# Single and paired substitutions in a minibinder against a dienelactone hydrolase domain-containing protein

The target was a bacterial dienelactone hydrolase domain-containing protein, and the sequence used may represent just one of its domains.

Target sequence: MSEGRKKRQDSLKAAYGTLYTEVSQLLREADPIRLIVIGAPDDEYDPEVSTILPRLREAKSPRDVQRIVHGEFAHWFGAEIAGPATDYVGVSEDIWKAWNKFHLSA

Starting binder, a 67-residue minibinder: NRPPTPREIGEGLFYLIVHLAKAENHAVYSLEEAAAAGDPAAMREIIADYERESTALMRRFERDYLQ

Folding the sequences together gives this model.
Amino acid sequence: MSEGRKKRQDSLKAAYGTLYTEVSQLLREADPIRLIVIGAPDDEYDPEVSTILPRLREAKSPRDVQRIVHGEFAHWFGAEIAGPATDYVGVSEDIWKAWNKFHLSA
Amino acid sequence: NRPPTPREIGEGLFYLIVHLAKAENHAVYSLEEAAAAGDPAAMREIIADYERESTALMRRFERDYLQ
Repeated sequence: MSEGRKKRQDSLKAAYGTLYTEVSQLLREADPIRLIVIGAPDDEYDPEVSTILPRLREAKSPRDVQRIVHGEFAHWFGAEIAGPATDYVGVSEDIWKAWNKFHLSA
Repeated sequence: NRPPTPREIGEGLFYLIVHLAKAENHAVYSLEEAAAAGDPAAMREIIADYERESTALMRRFERDYLQ
């Protein structure tokens, strides 16, 4: 598990460059399920970064990013813990901007 | 060094509950995949991993908050 997770993280950093760390930082700052504020480590949401990044190419709007981000949180944490999609509006707008800088500048 | 406050205990319990839910969901999704593959050895390993992770989470809570 740990070796496989590290290998997947390394592959995503190679494929996505600084976008990986930007999305990780954005999720940590938003802390949508309030784990960071109660003492979770800085990389708490990195498993979700790893499932969100490959799906960003599906997004055509910030609302699509919101659906992706909230969907991954609801899938892994459950709908009650993830909370409503409206809790993800701000972080999803920020991820949309980061994604556009990354893939449109290519 | 001081005993945790009720607020701190509640935050620790929330942390525990969230991570137990995530561990359970991960185990269920992994079991569904292993069952579809007809792989009972993988299913036993997934169950063992879940038991280890959930036990570790509960023991962390006990250590940190129930002294």

The site on the target combined helices and loops. The helices supplied aromatic H75, W76 and F77, aliphatic I81, and charged R5, E44 and E48. A largely hydrophobic loop stretch supplied I33, L35, I38 and A40. The binder lay across this surface with its first helix.

All structures and binding changes described here came from computational prediction, and none was observed in an experiment. Each variant was compared with the baseline, meaning the best design up to that point, which at first was the starting binder.

## Y29T

Under Y29T, the interface with the target was predicted to become much weaker. Binder Y29 had rested against target H75 and W76 and hydrogen-bonded to the side chain and backbone of H75. Threonine only grazed H75. Although it also has a hydroxyl, it was probably too short to reproduce the tyrosine's interactions.

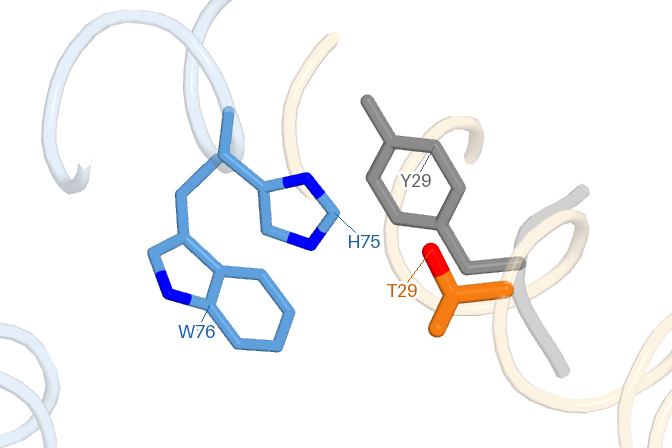
Y29T beside target H75 and W76, with the old side chain in gray, the new one in orange and target residues in blue. Only one of the repeated predictions is pictured each time, with dashes for its possible hydrogen bonds; the description keeps to bonds found in a majority of the models.

## E11M/K22F

When E11M/K22F was applied, the baseline remained by far the better predicted binder. Binder E11 had touched target I38, while binder K22 had formed a salt bridge with target E48 and lain against W76 and F77. The variant could not be placed reliably. Phenylalanine cannot form a salt bridge, which may have mattered, but the effects of the substitutions were not separated.

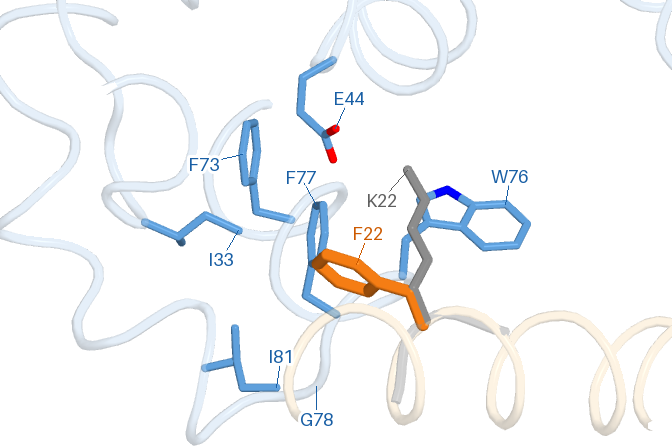
K22F near target E44, W76 and F77, with the variant superposed on the earlier design's pose.

## H19T/R63E

The H19T/R63E variant was built from the baseline and was modelled as a much weaker binder. Binder H19 had contacted target L35 and hydrogen-bonded to E44, whereas threonine scarcely reached E44. Binder Y15 gained a hydrogen bond to E44, apparently without making up the loss. Position 63, on the binder's second helix, had no lasting target contact as either residue, so H19T was the likelier cause, though it was not tested alone.

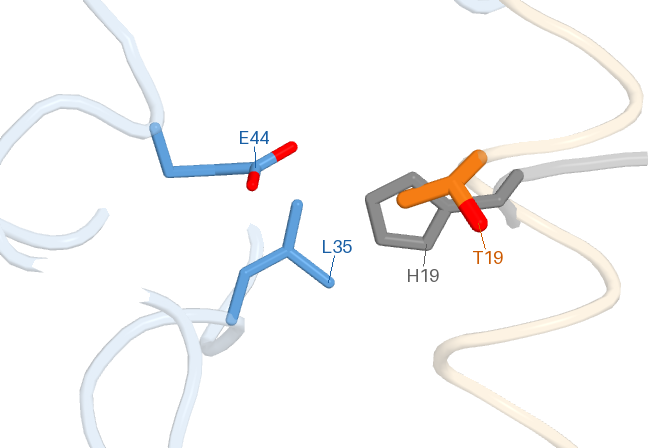
H19T with target L35 and E44.

## Y29L

With Y29L in place, the target was predicted to be engaged far less well than by the baseline. No dependable pose emerged, so the new contacts were unknown. Leucine is hydrophobic but has neither a flat ring nor a hydroxyl, and its side chain could not have kept the hydrogen bonds to target H75.

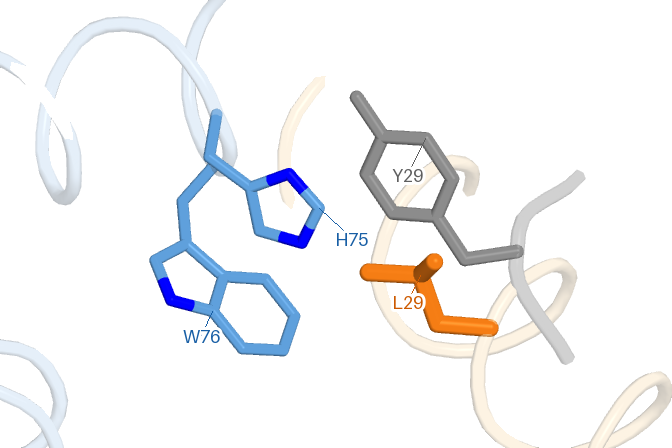
Y29L next to target H75 and W76.

## E11I

With E11I in place, computed binding fell sharply. Isoleucine touched target I38 just as glutamate had, and binder F14 gained contact with I38 too. These contacts did not explain the loss.

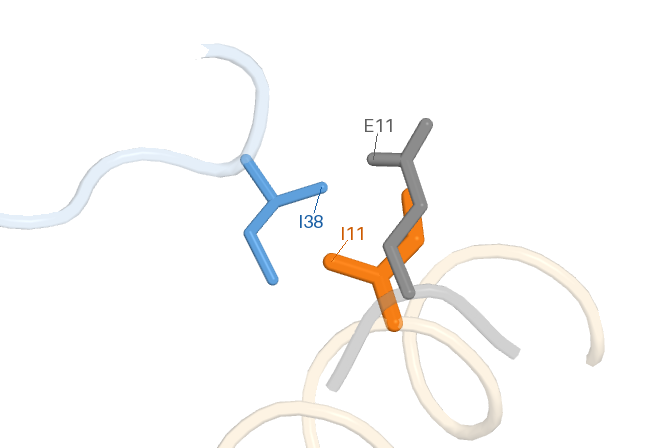
E11I beside target I38.

## Y29R

Under Y29R, the modelled interface became much weaker. Arginine still lay against target H75 and hydrogen-bonded to it, and binder H19 gained packing against target E44. However, the bond to the H75 backbone and the contact with target W76 were gone. A long, flexible hydrogen-bond donor seemed to cover only part of the tyrosine's role.

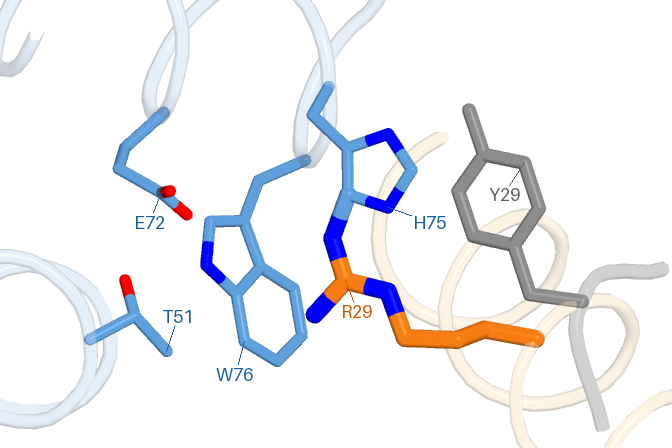
Y29R among target T51, E72, H75 and W76.

## V18H/A21Y

Once V18H/A21Y was introduced, the baseline was expected to be much the better binder. Binder V18 had nestled among target L35, F77 and I81, and binder A21 had lightly brushed target W76, F77 and I81. The variant's placement was uncertain. Larger, partly polar rings may have crowded this hydrophobic patch, but neither substitution could be singled out.

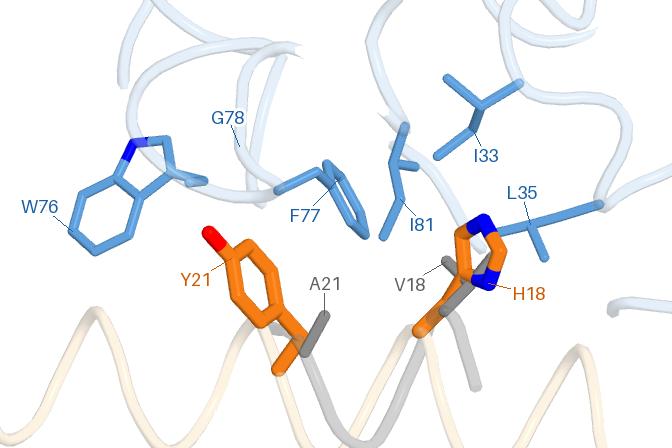
V18H/A21Y with target L35, W76, F77 and I81.

## E11F

Built from the baseline, the E11F variant was the weaker binder in the prediction. Phenylalanine kept the contact with target I38 and added no other. The loss was smaller than with isoleucine, but again the contacts gave no reason for it. A hydrophobic neighbour on the target was evidently not enough to make these hydrophobic replacements useful.

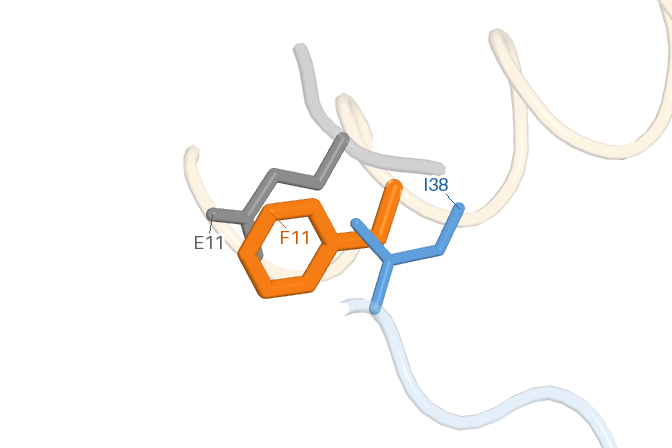
E11F beside target I38.

## I17V/V18R

With I17V/V18R in place, modelled engagement of the target was far poorer than for the baseline. Binder R18 retained the valine's contacts with target L35, F77 and I81 and added a hydrogen bond to the I33 backbone. Binder position 17, previously without a stable contact, now skimmed I81, and binder F14 reached target R34 and I38. The added contacts did not account for the outcome. One possible cost was placing a charged group among hydrophobic side chains, although V18R was not isolated.

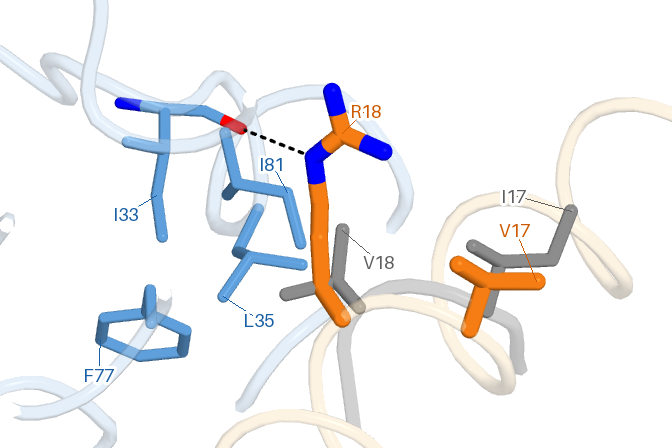
I17V/V18R with target I33, L35, F77 and I81.

## E11R/Y29F

With E11R/Y29F in place, predicted binding dropped steeply. The pair reversed the binder's charge beside target I38 and removed the hydroxyl that had faced target H75. The complex was too uncertain for new contacts to be read, and either substitution could have contributed.

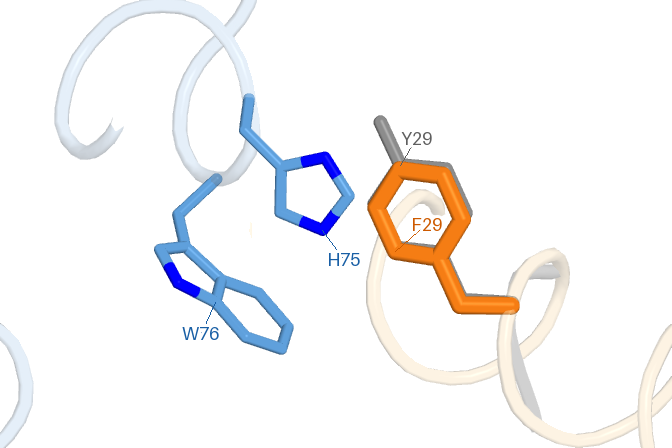
Y29F, from the paired variant, near target H75 and W76.

## Y29F

Under Y29F alone, the interface was predicted to weaken. The ring still sat against target H75 and W76, but hydrogen bonding to H75 disappeared. Because phenylalanine differs from tyrosine only by the hydroxyl, this was the cleanest sign that the hydroxyl mattered. The loss was milder than for E11R/Y29F, suggesting that E11R had added harm in that pair.

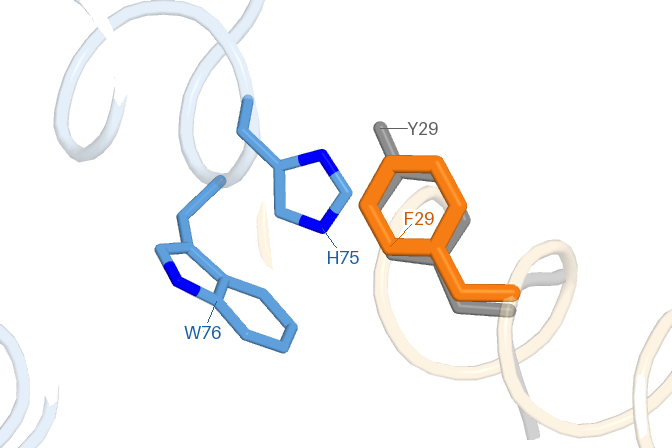
Y29F with target H75 and W76.

## H26F/Y29T

When H26F/Y29T was applied, the baseline stayed well ahead as a predicted binder. Binder F26 contacted target W76 as histidine had. Binder T29 hydrogen-bonded to target H75 this time, but lacked the tyrosine's packing and backbone bond. Binder N25 picked up a bond to the H75 backbone and packing against W76. These gains did not rescue a substitution, Y29T, that had already fared very poorly alone.

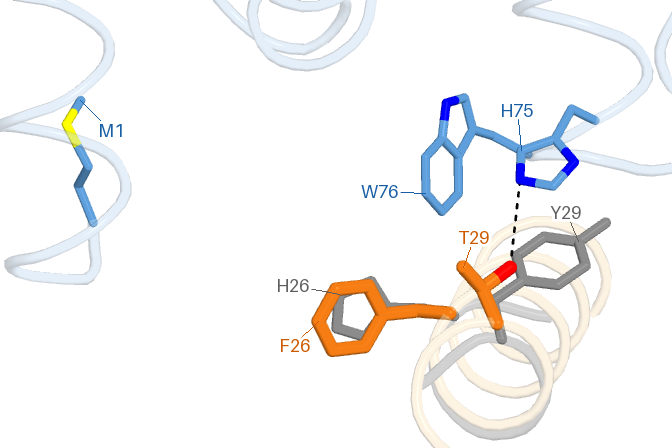
H26F/Y29T near target M1, H75 and W76.

## E11M/H26F

The E11M/H26F variant, made from the baseline, was computed to bind more weakly. Methionine preserved the contact with target I38, and phenylalanine the contact with target W76. With the partners unchanged, the contacts revealed neither the reason for the loss nor which substitution caused it.

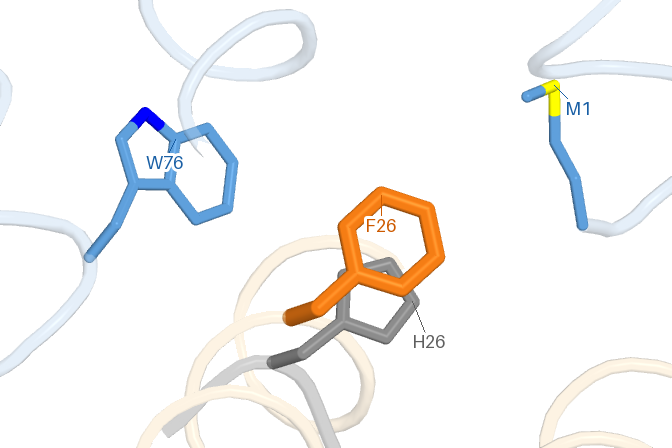
H26F with target M1 and W76.

## N25V

With N25V in place, the target was expected to be engaged much worse than by the baseline. Binder N25 had hydrogen-bonded to the backbone of target W76, whereas valine could only lean against that residue. Elsewhere, binder Y29 lost its bond to the target H75 backbone, and binder H19 traded packing against target L35 for E44. Binder F14 gained contact with target I81, and binder K22 bonded to the E44 backbone. Such widespread changes suggested that the asparagine's amide helped position the whole helix.

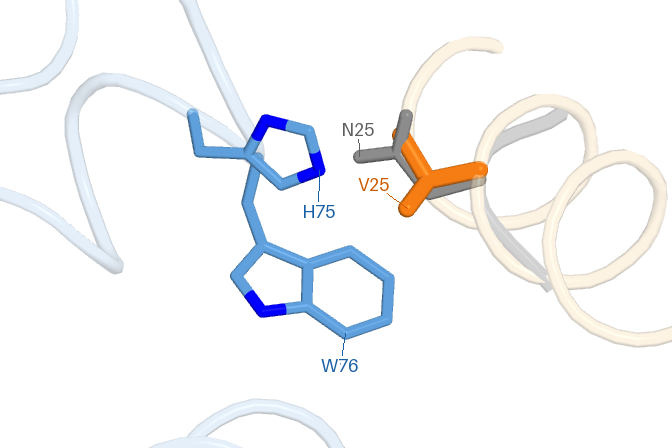
N25V near target H75 and W76, with the old binder superposed on the new pose.

## F14Y

With F14Y in place, predicted binding rose. Binder F14 had rested against target L35. Tyrosine kept that contact, also touched target I38, and hydrogen-bonded to the backbone of target I33. The gain plausibly came from giving a loop backbone group a polar partner while leaving the ring on its hydrophobic surface. F14Y was carried forward as the new baseline.

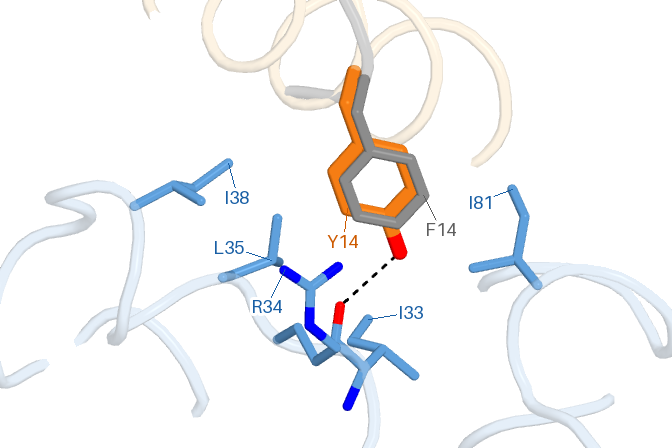
F14Y among target I33, R34, L35, I38 and I81.

## E11D/K22W

Under E11D/K22W, the modelled interface became stronger than with F14Y alone. In that baseline, binder K22 had formed a salt bridge with target E48 and touched F77. Tryptophan hydrogen-bonded to E48 instead and spread against target R5, W76 and F77. Binder D11 kept glutamate's charge and its contact with target I38.

An indole offers a broad surface together with an NH donor, so it could plausibly add packing while still partnering E48, which the phenylalanine in E11M/K22F could not do. Neither substitution was tested alone, however, so the gain belonged to the pair. Both joined F14Y in the baseline.

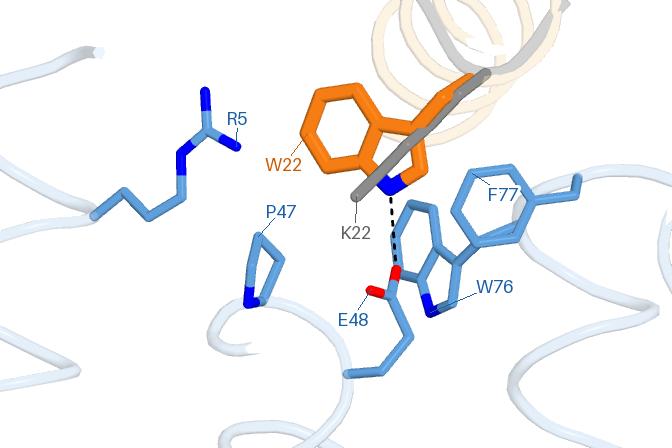
K22W among target R5, P47, E48, W76 and F77.

## Y29V

When Y29V was introduced, the updated baseline remained the better predicted binder. Valine touched target W76 but gave up the packing and hydrogen bonds with H75, a likely reason for the decline. The penalty was less severe than for most earlier replacements of Y29, though the different baseline prevented a direct comparison.

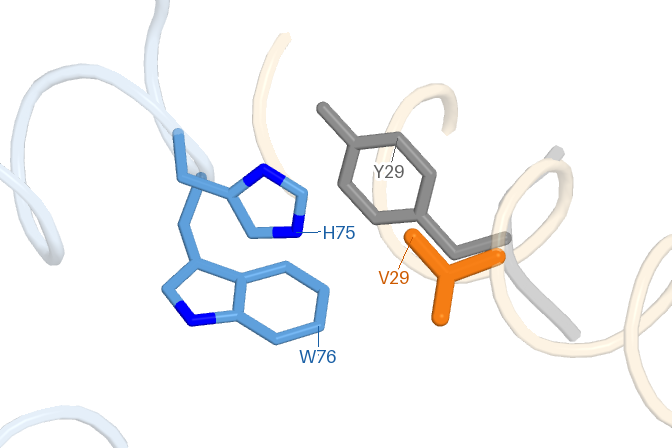
Y29V beside target H75 and W76.

## Y15H

The Y15H variant was built from the same baseline and was predicted to be the weaker binder. Binder Y15 had lain against target I38 and A40, whereas histidine made only glancing contact with L35 and I38. Binder H19 also lost its contact with L35. The smaller, more polar ring probably covered this hydrophobic loop less well.

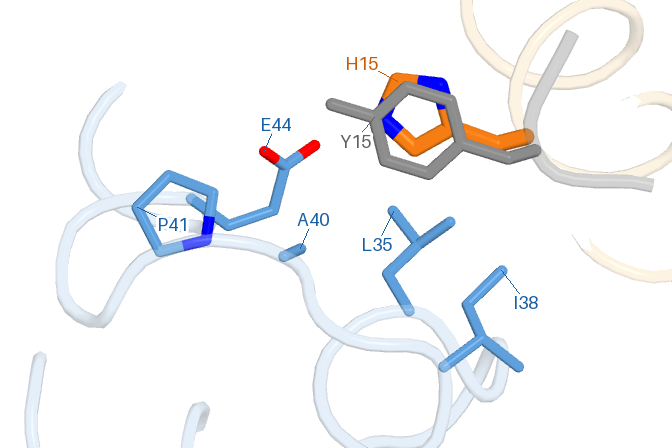
Y15H near target L35, I38, A40, P41 and E44.

## V18E/N25S

With V18E/N25S in place, computed engagement of the target was far worse than for the baseline, and no trustworthy pose was obtained. Glutamate introduced a charge where binder V18 had met target L35, F77 and I81. Serine shortened the side chain that had touched target W76 and bonded to its backbone. Either change could have been costly.

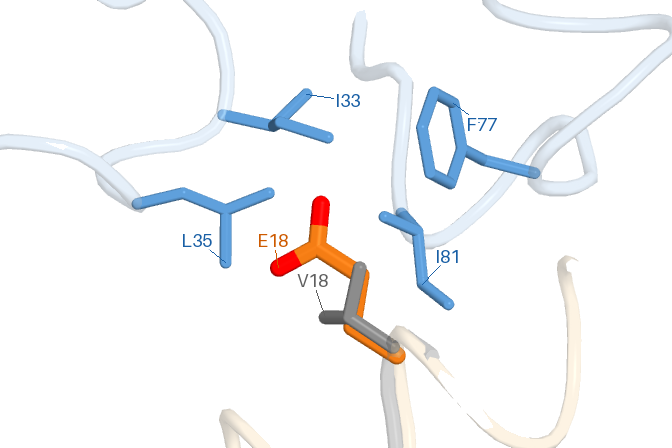
V18E near target I33, L35, F77 and I81, with the variant superposed on the earlier design's pose.

## E11D/F14Y/K22W

The best design overall carried E11D/F14Y/K22W. It was predicted to bind better than the starting binder, and its interface was modelled with confidence.

Final sequence: NRPPTPREIGDGLYYLIVHLAWAENHAVYSLEEAAAAGDPAAMREIIADYERESTALMRRFERDYLQ

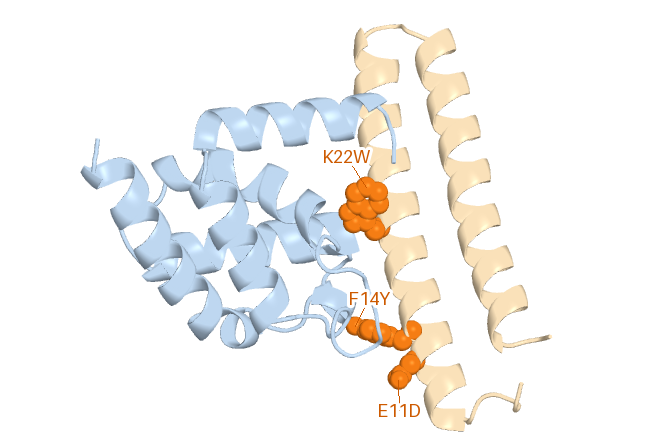
The whole final complex, with the target in pale blue, the binder in pale orange and the E11D/F14Y/K22W side chains as orange spheres.

## What the predictions favored

The predictions favored a helix whose side chains combined packing with hydrogen bonding, often to the target's backbone. Binder position 29 did best as tyrosine, with its ring against target H75 and W76 and its hydroxyl toward H75. Binder position 14 also preferred tyrosine, which linked target L35 to the I33 backbone. Tryptophan at binder position 22, favored together with aspartate at 11, covered target R5, W76 and F77 while bonding to E48.

Around these, the favored binder kept a compact hydrophobic V18 against target L35, F77 and I81, and a large aromatic Y15 over target I38 and A40. Binder N25 offered an amide to the target W76 backbone, binder H19 spanned target L35 and E44, and binder H26 lay against W76. The evidence for positions 18, 19 and 26 came only from paired substitutions and was less firm.

The predictions argued against replacing binder Y29, exchanging Y15 for histidine, making position 25 nonpolar, or trading the acid at position 11 for a hydrophobic residue. More tentatively, they disfavored bulky or charged residues at position 18. Extra contacts alone were a poor guide: the variants with better predicted binding added interactions while keeping their existing polar partners on the target.